Side-chain replacements in an antibody Fv against an AbrB/MazE/SpoVT family DNA-binding domain-containing protein

Target sequence: MQVLQQKNLSGVVTIPKEHLERDGVLEDGEFPDEQNLVVDRVGRQQYLVRMVEGGDVPDLEEAEVVQRVAAKVALERDLSHSTERKE

Starting Fv, numbered sequentially along each chain: VH: QVQLVQSGGGLVQPGGSLRVSCAASGFTISDYHMDWVRQAPGKGFEWVGRSRNKAKNYTTEYAASVRGRFTISRHTSEDLLYLELNTVKTEDTAVYFCARSADLGPDSPYGVFVIYIWGQGTMVTVSS VL: DIQMTQSPSSVSASVGDRVIITCRASQGIDFGVAWYQQKPGRAPRLLIYDRFFRLSGVPSRFSGRGSGTEFTLTINSLQPEDFATYYCQQGDNYLLTFGGGTKVEIK

The two are predicted to dock like this:
């Protein structure tokens, strides 16, 4: 849990060291020369942060969290369909 | 309603062979990945193996502990799944569950699997 | 193979208590952590999958959290029907491995 930090008129959050290391962003205590990210407001007080290459902004549908939710919906629809099938 | 109804099991001597069966009801088994998982008496679970669905050409994969000794097969027109236990050891004594699993991963060759439908289990006892 | 070390092995609790069950993985896991409930003589029941998605029909008092190597199942306000053994499972790399289980007993 973190407290939102202020920088001038913006907010700042810490991405934990463990996550950056696991994703290969932080290597031997250093970031790449240029690491871009995008911040999308995806709902009220809800923000999605994604590391991106070269300034290309991937579609929101390509975000892994969106794909995971879609998989959840598909699984539960499939279970409901199987339960109701009487062929 | 979807169910997995298991049969077979029983007593087998070390070095022997046994086949356990699992019947799918309420769904077409060829559309689904199917797993076997076992639970030794008073113990937790050990994954045994999987037969992938028709879209993945029913390829099979096994835990190292049973590879070369156990075989998963299907009778798809009858909606049946089999586990053939060969060259059994006393360590194979367990309740064997068949299961329907799903790959929830991103598009990848390995997949991210979860079991969401279990059979009731059948006991296999390996004893001299 | 990724080993899952589950703790505690048992817990005595009262109705209304908050119970936390932890699984630690021998390697980092990105997605495929699931939690199951098993009552004696019964097949397991899926509660949580993909770390924190609750299967439809599972009460909201069950929640999953975690990333990397540490994952938790929390039961907020334990109910009489929740006395059971709980298992974690990882499935990220087509292999399934299970934690050793946590027996939740009535105090």
């Amino acid at each position: 849990m973190q407290v939102l930090q202020q920088k001038n008129l913006s907010g700042v959050v810490t991405i934990p060291k463990e996550h950056l290391e696991r994703d290969g962003v932080l290597e031997d205590g250093e970031f790449p020369d240029e690491q871009n990210l995008v911040v999308d407001r995806v709902g009220r007080q809800q923000y999605l942060v994604r590391m991106v290459e070269g300034g290309d902004v991937p579609d929101l549908e390509e975000a892994e969290v969106v794909q995971r939710v879609a998989a959840k919906v598909a699984l539960e629809r499939d279970l409901s369909h199987s339960t109701e099938r009487k062929e | 309603q979807v169910q997995l109804v298991q049969s077979g099991g029983g007593l087998v001597q070390p070095g022997g062979s046994l086949r356990v069966s699992c019947a799918a009801s309420g769904f077409t088994i060829s559309d689904y990945h199917m797993d076997w998982v076992r639970q030794a008496p008073g113990k937790g679970f050990e994954w045994v193996g999987r037969s992938r669905n028709k879209a993945k050409n029913y390829t099979t994969e096994y835990a190292a502990s049973v590879r070369g000794r156990f075989t998963i097969s299907r009778h798809t027109s009858e909606d049946l799944l089999y586990l053939e236990l060969n060259t059994v050891k006393t360590e194979d004594t367990a309740v064997y569950f068949c299961a329907r699993s799903a790959d929830l991963g991103p598009d990848s060759p390995y997949g991210v699997f979860v079991i969401y439908i279990w059979g009731q289990g059948t006991m296999v006892t390996v004893s001299s | 193979d990724i080993q899952m070390t589950q703790s505690p092995s048992s817990v005595s609790a009262s109705v209304g208590d908050r119970v936390i069950i932890t699984c630690r993985a021998s390697q980092g896991i990105d997605f495929g952590v699931a939690w199951y409930q098993q009552k004696p003589g019964r097949a397991p029941r899926l509660l949580i999958y993909d770390r924190f998605f609750r299967l439809s029909g599972v009460p909201s008092r069950f929640s999953g959290r975690g990333s990397g190597t540490e994952f938790t199942l929390t039961i907020n306000s334990l109910q009489p029907e929740d006395f059971a053994t709980y298992y974690c499972q990882q499935g990220d790399n087509y292999l399934l491995t299970f934690g050793g289980g946590t027996k939740v007993e009535i105090k």

All structures and binding effects described here were inferred by computation, not observed in experiments.

1. The starting Fv served as the template. Heavy-chain valine 112 was changed to isoleucine and light-chain phenylalanine 31 to leucine. Val112 had grazed target Arg68, while Phe31 had packed against it. The modelled interaction got weaker, and the template was kept. No reliable binding pose emerged, and neither replacement could be blamed individually.

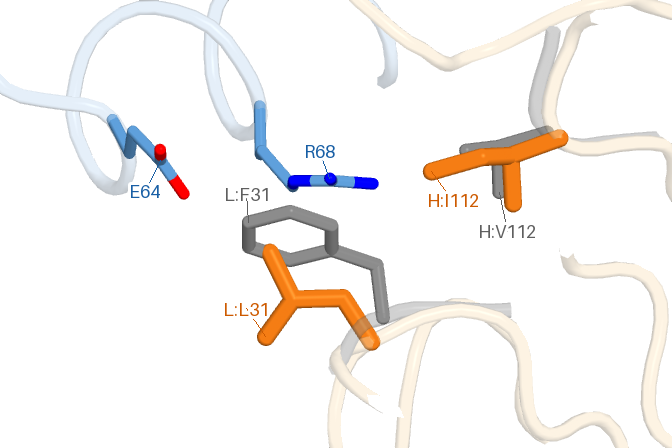
Light-chain phenylalanine 31 to leucine and heavy-chain valine 112 to isoleucine near target Glu64 and Arg68, with old side chains gray, new ones orange and target residues blue. Throughout, dashed lines are the polar contacts of just the one model drawn; the discussion ignores those that don't recur across predictions.

2. Heavy-chain leucine 104 became tyrosine, and light-chain phenylalanine 31 became threonine. Leu104, in CDR-H3, had packed on target Ala71 and hydrogen-bonded through its backbone to Arg68, Phe31's partner. This candidate was expected to be a weaker binder and was dropped. Its placement was uncertain; crowding by tyrosine or loss of the ring at 31 could have contributed.

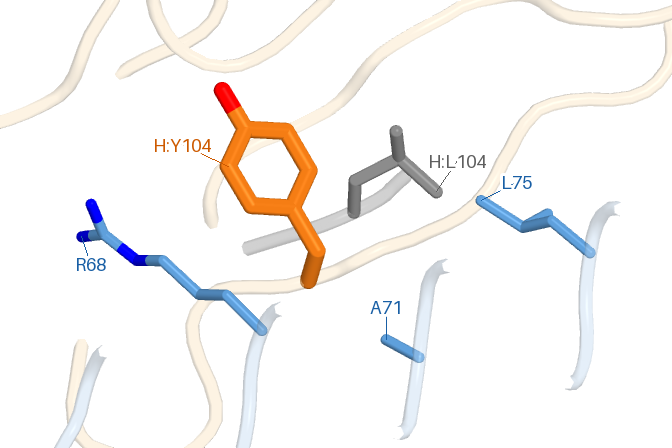
Heavy-chain leucine 104 to tyrosine, with target Arg68, Ala71 and Leu75.

3. Heavy-chain alanine 102 to valine was paired with light-chain arginine 54 to glutamate. Ala102 had only brushed target Leu75, and Arg54 had brushed Lys72 and Glu76. The modelled interaction weakened, so the template stayed. The candidate had no dependable pose, and such marginal original contacts did not explain the loss.

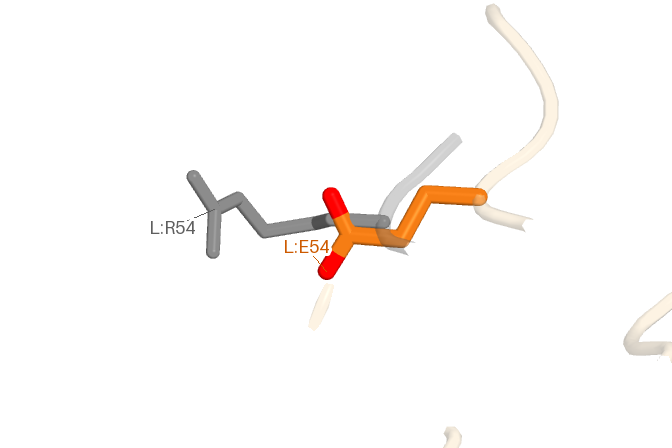
Light-chain arginine 54 to glutamate, with no target residue near enough to be drawn.

4. Heavy-chain leucine 104, the neighbor of target Arg68 and Ala71, was changed to isoleucine alone. A weaker binder was predicted, and the template was retained. No convincing pose was found. Isoleucine is as large and hydrophobic as leucine but branches closer to the backbone, which suggested that shape mattered here.

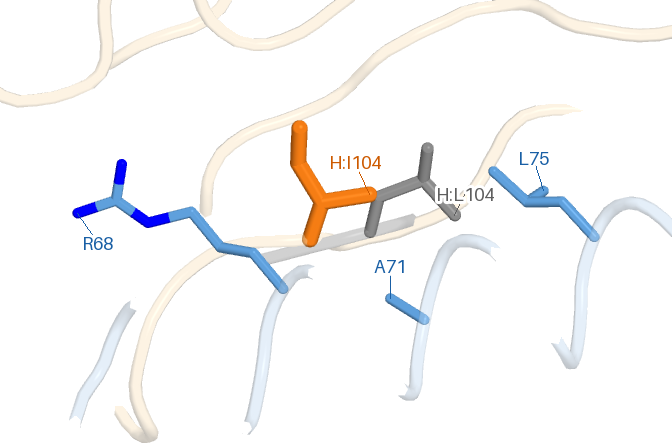
Heavy-chain leucine 104 to isoleucine, with target Arg68, Ala71 and Leu75.

5. Heavy-chain leucine 104 to proline was combined with light-chain phenylalanine 53 to arginine. Leu104 had met target Arg68 and Ala71, while Phe53, in CDR-L2, had lain across Arg68, Val69 and Lys72. The modelled interaction got weaker, and both replacements were discarded. The pose was unresolved. Arginine would have put a positive charge beside two others, although proline could also have been responsible.

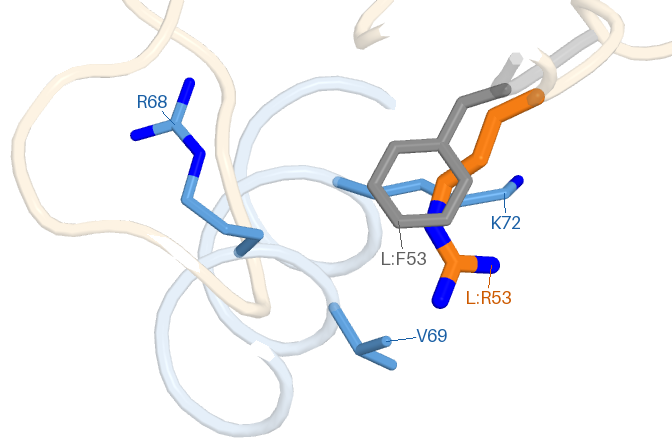
Light-chain phenylalanine 53 to arginine, overlaid on the template's pose, with target Arg68, Val69 and Lys72.

6. Heavy-chain isoleucine 117 was changed to aspartate and light-chain tyrosine 49 to asparagine. Ile117 had packed on target Leu79; Tyr49, a framework residue, had covered Lys72 and Leu75 and hydrogen-bonded to Glu76. Expected to bind more weakly, this candidate was set aside. It could not be placed reliably, perhaps because small polar groups made poor partners for the two leucines.

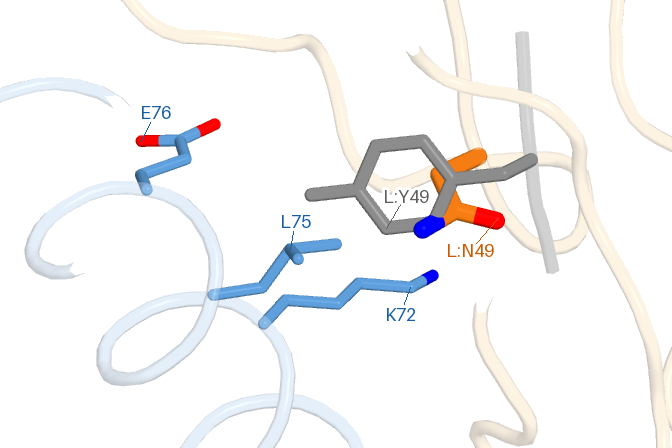
Light-chain tyrosine 49 to asparagine, with target Lys72, Leu75 and Glu76.

7. Heavy-chain leucine 104 to proline was next made by itself, again beside target Arg68 and Ala71. The modelled interaction was weaker, leaving the template unchanged. No trustworthy pose resulted. Proline restricts the backbone and, like isoleucine, may have disturbed the loop shape that allowed the hydrogen bond to Arg68.

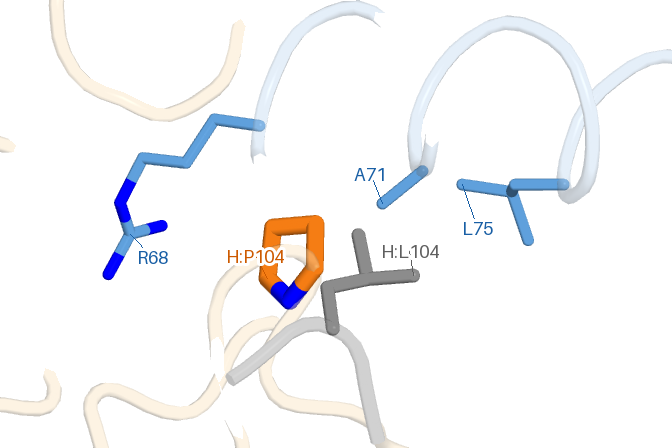
Heavy-chain leucine 104 to proline, with target Arg68, Ala71 and Leu75.

8. Two heavy-chain replacements were made: phenylalanine 27 to tryptophan and tyrosine 116 to isoleucine. Phe27, in CDR-H1, had lacked a steady contact, whereas Tyr116 had packed on target Leu75 and Leu79 and hydrogen-bonded to Asp78. The modelled interaction got stronger, and this candidate became the template. Trp27 reached target Ser82, which heavy-chain Val2 no longer packed against. Ile116 kept the Leu75 contact but gave up the hydrogen bond. The larger ring's reach or isoleucine's fit against leucine might have helped, but their effects were not separated.

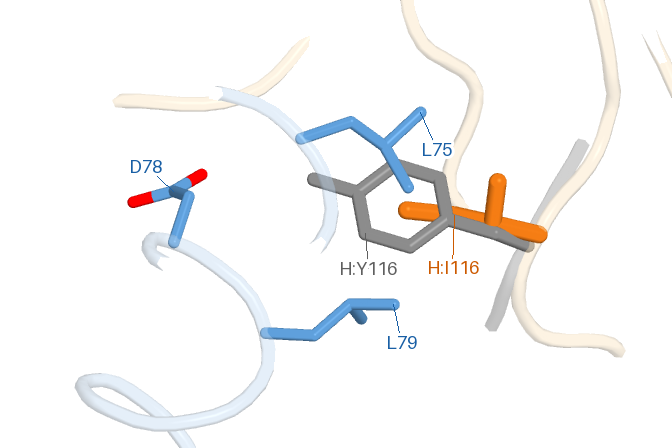
Heavy-chain tyrosine 116 to isoleucine, with target Leu75, Asp78 and Leu79.

9. Light-chain phenylalanine 31, resting on target Arg68 from CDR-L1, was changed to tryptophan. The result was expected to be a stronger binder and was adopted as the template. Trp31 packed on target Glu64, Val65 and Arg68 and hydrogen-bonded to Glu64. An unfavorable approach between light-chain Arg51 and target Arg68 also disappeared. The indole probably suited this helix because it offered both a broader face and an NH donor.

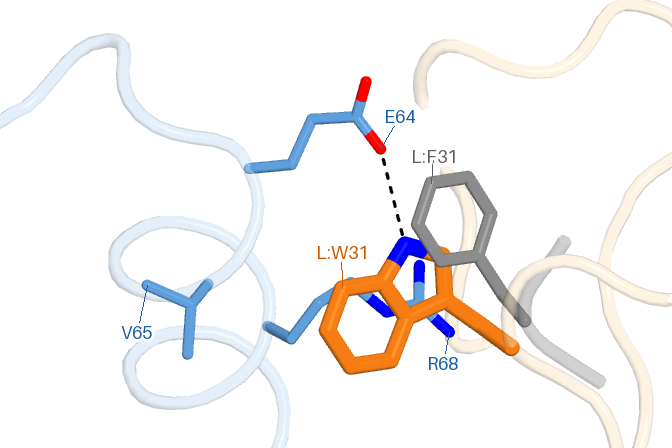
Light-chain phenylalanine 31 to tryptophan, with target Glu64, Val65 and Arg68.

10. Heavy-chain valine 112, in glancing contact with target Arg68, became leucine. The modelled interaction weakened, and valine was kept. Leu112 touched Arg68 just as lightly, so the contacts offered no explanation.

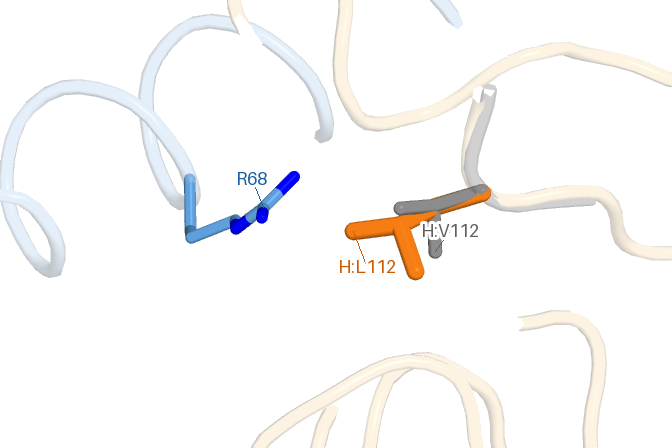
Heavy-chain valine 112 to leucine, with target Arg68.

11. Light-chain tryptophan 31, which spanned target Glu64, Val65 and Arg68, was changed to asparagine. A much weaker binder was predicted, and the template stood. Asn31 retained only the packing on Arg68. Heavy-chain Leu104 also lost its packing on target Leu75, and light-chain Ser67 its hydrogen bond to target His19. Although asparagine can donate hydrogen bonds, it apparently lacked the reach and surface of the indole.

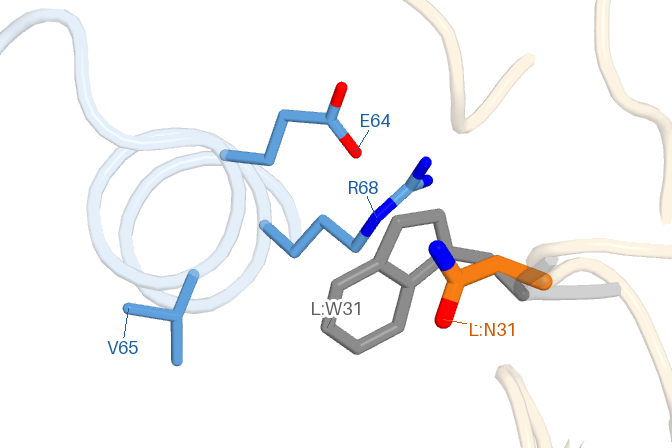
Light-chain tryptophan 31 to asparagine, with target Glu64, Val65 and Arg68.

12. Heavy-chain tyrosine 32 became aspartate, and heavy-chain arginine 100 became threonine. Both had engaged target Asp78, Tyr32 by packing and a hydrogen bond and Arg100 by a salt bridge; Arg100 had also hydrogen-bonded to Ser82. The modelled interaction got weaker, and neither replacement was kept. The new residues made no steady contacts, and heavy-chain Trp27, Leu104 and Ile117 lost packing on target Ser82, Leu75 and Leu79, respectively. Asp78 had probably been left without suitable partners.

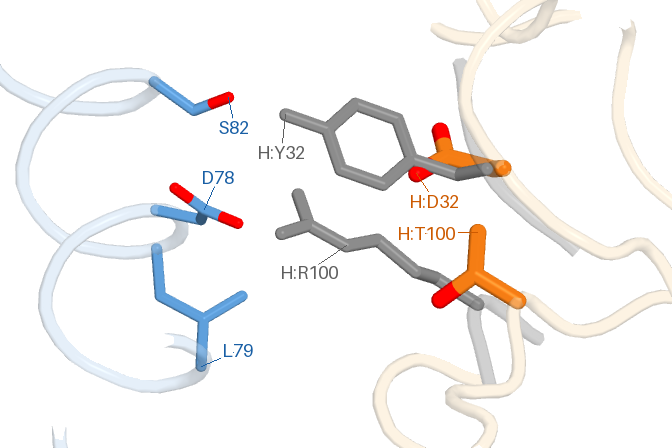
Heavy-chain arginine 100 to threonine and tyrosine 32 to aspartate, with target Asp78, Leu79 and Ser82.

13. In the light chain, tryptophan 31 was returned to phenylalanine and tyrosine 49 was changed to arginine. Trp31 had contacted target Glu64, Val65 and Arg68, and Tyr49 had contacted Lys72, Leu75 and Glu76. This candidate was expected to be a far weaker binder and was rejected. No credible pose was obtained. Undoing the gain of candidate 9 likely accounted for some of the loss, and arginine may have been repelled by Lys72.

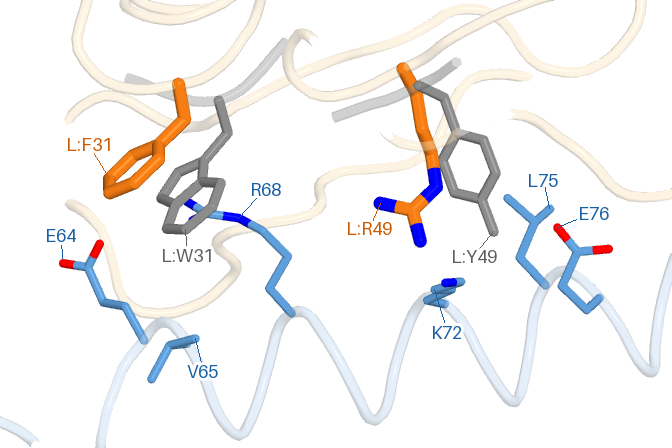
Light-chain tyrosine 49 to arginine and tryptophan 31 to phenylalanine, with target Glu64, Val65, Arg68, Lys72, Leu75 and Glu76.

14. Heavy-chain glycine 26 and light-chain glycine 28 were each changed to tyrosine. Gly26 had skimmed target Ser82, and Gly28 had made a backbone hydrogen bond to target Arg22. The modelled interaction got much stronger, making this the new template. Tyr26 packed on Arg85 in a target loop, while Tyr28 packed on the helical Glu18, His19 and Arg22 and hydrogen-bonded to His19. Target Thr83 gained packing from heavy-chain Trp27 and a backbone hydrogen bond from heavy-chain Gln3, though light-chain Trp31 stopped packing on Glu64. The rings plausibly added surface where glycine had offered little, but neither was tested alone.

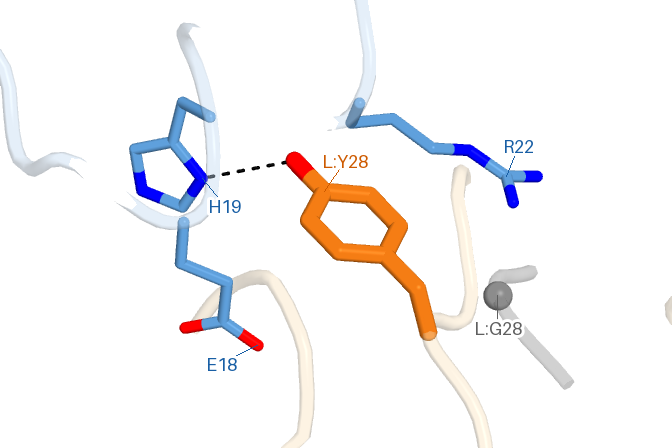
Light-chain glycine 28 to tyrosine, with target Glu18, His19 and Arg22.

15. Heavy-chain arginine 100, the partner of target Asp78 and Ser82, was changed to asparagine. Weaker binding was expected, so arginine stayed. Asn100 held no steady contact. Heavy-chain Gln3 let go of target Thr83 and Trp27 of Ser82, although light-chain Trp31 regained its packing on Glu64. Like threonine before it, asparagine was probably too short and lacked the charge needed to pair with Asp78.

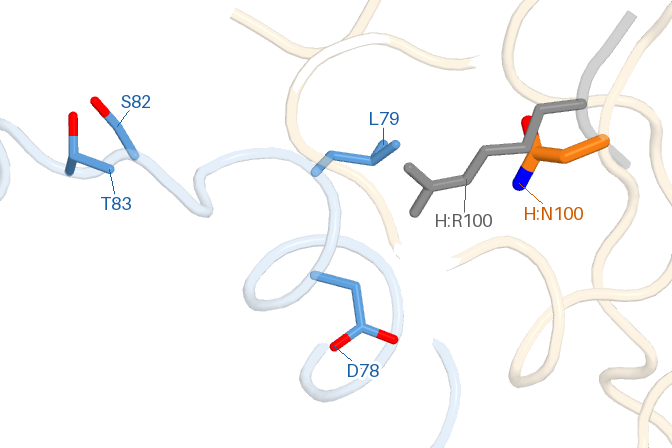
Heavy-chain arginine 100 to asparagine, with target Asp78, Leu79, Ser82 and Thr83.

16. Heavy-chain glycine 105, which just reached target Arg68, became alanine. The modelled interaction was essentially unchanged, and the template was kept. Ala105 also only grazed Arg68. Packing on target Leu75 passed from heavy-chain Leu104 to Ala102, light-chain Trp31 packed on Glu64, and heavy-chain Gln3 lost its hydrogen bond to Thr83. These shifts seemed to cancel out.

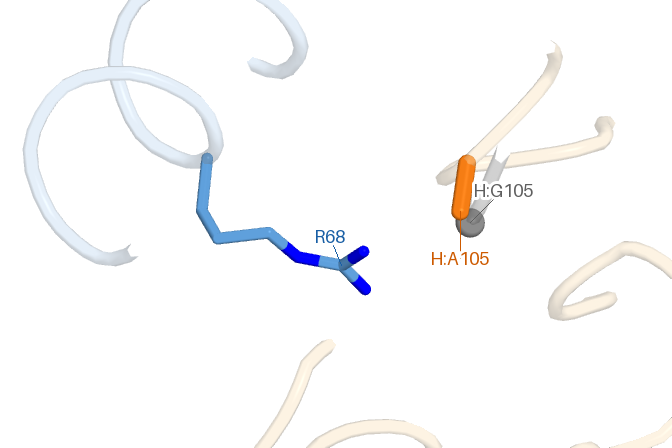
Heavy-chain glycine 105 to alanine, with target Arg68.

Candidate 14 was the best overall, carrying heavy-chain Tyr26, Trp27 and Ile116 and light-chain Tyr28 and Trp31. It was expected to be a much stronger binder than the starting Fv, though its interface was modelled with only moderate confidence.

Final Fv: VH: QVQLVQSGGGLVQPGGSLRVSCAASYWTISDYHMDWVRQAPGKGFEWVGRSRNKAKNYTTEYAASVRGRFTISRHTSEDLLYLELNTVKTEDTAVYFCARSADLGPDSPYGVFVIIIWGQGTMVTVSS VL: DIQMTQSPSSVSASVGDRVIITCRASQYIDWGVAWYQQKPGRAPRLLIYDRFFRLSGVPSRFSGRGSGTEFTLTINSLQPEDFATYYCQQGDNYLLTFGGGTKVEIK

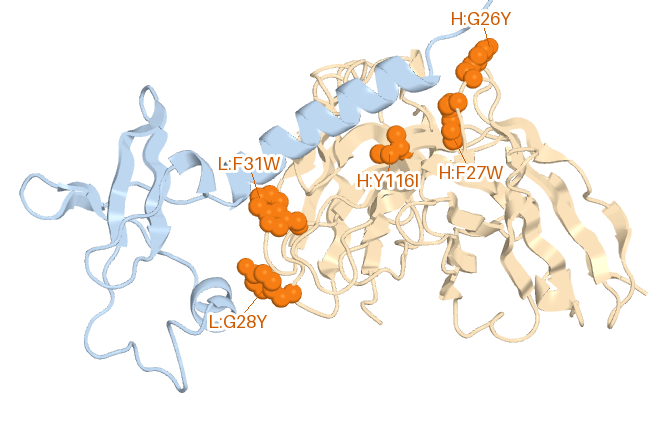
The final complex, with the target pale blue, the binder pale orange and side chains that differ from the start as orange spheres.

The predictions favored broad aromatic side chains along the target's helical surface: light-chain Trp31 against Glu64, Val65 and Arg68, Phe53 against Arg68, Val69 and Lys72, and Tyr49 against Lys72, Leu75 and Glu76. Target Leu75 and Leu79 suited the aliphatic heavy-chain Leu104, Ile116 and Ile117. Target Asp78 called for the long, positive heavy-chain Arg100, accompanied by Tyr32, while light-chain Asp30 and Asp50 formed salt bridges with target Arg22 and Arg68. At the edges, the favored design placed light-chain Tyr28 on Glu18, His19 and Arg22, and heavy-chain Tyr26 and Trp27 on Ser82, Thr83 and Arg85.

The predictions disfavored shrinking light-chain Trp31, shortening and neutralizing heavy-chain Arg100, reshaping heavy-chain Leu104 and enlarging heavy-chain Val112. On the less certain evidence of paired replacements, they also argued against small polar groups facing the target's leucines and added positive charge near its Arg68 and Lys72.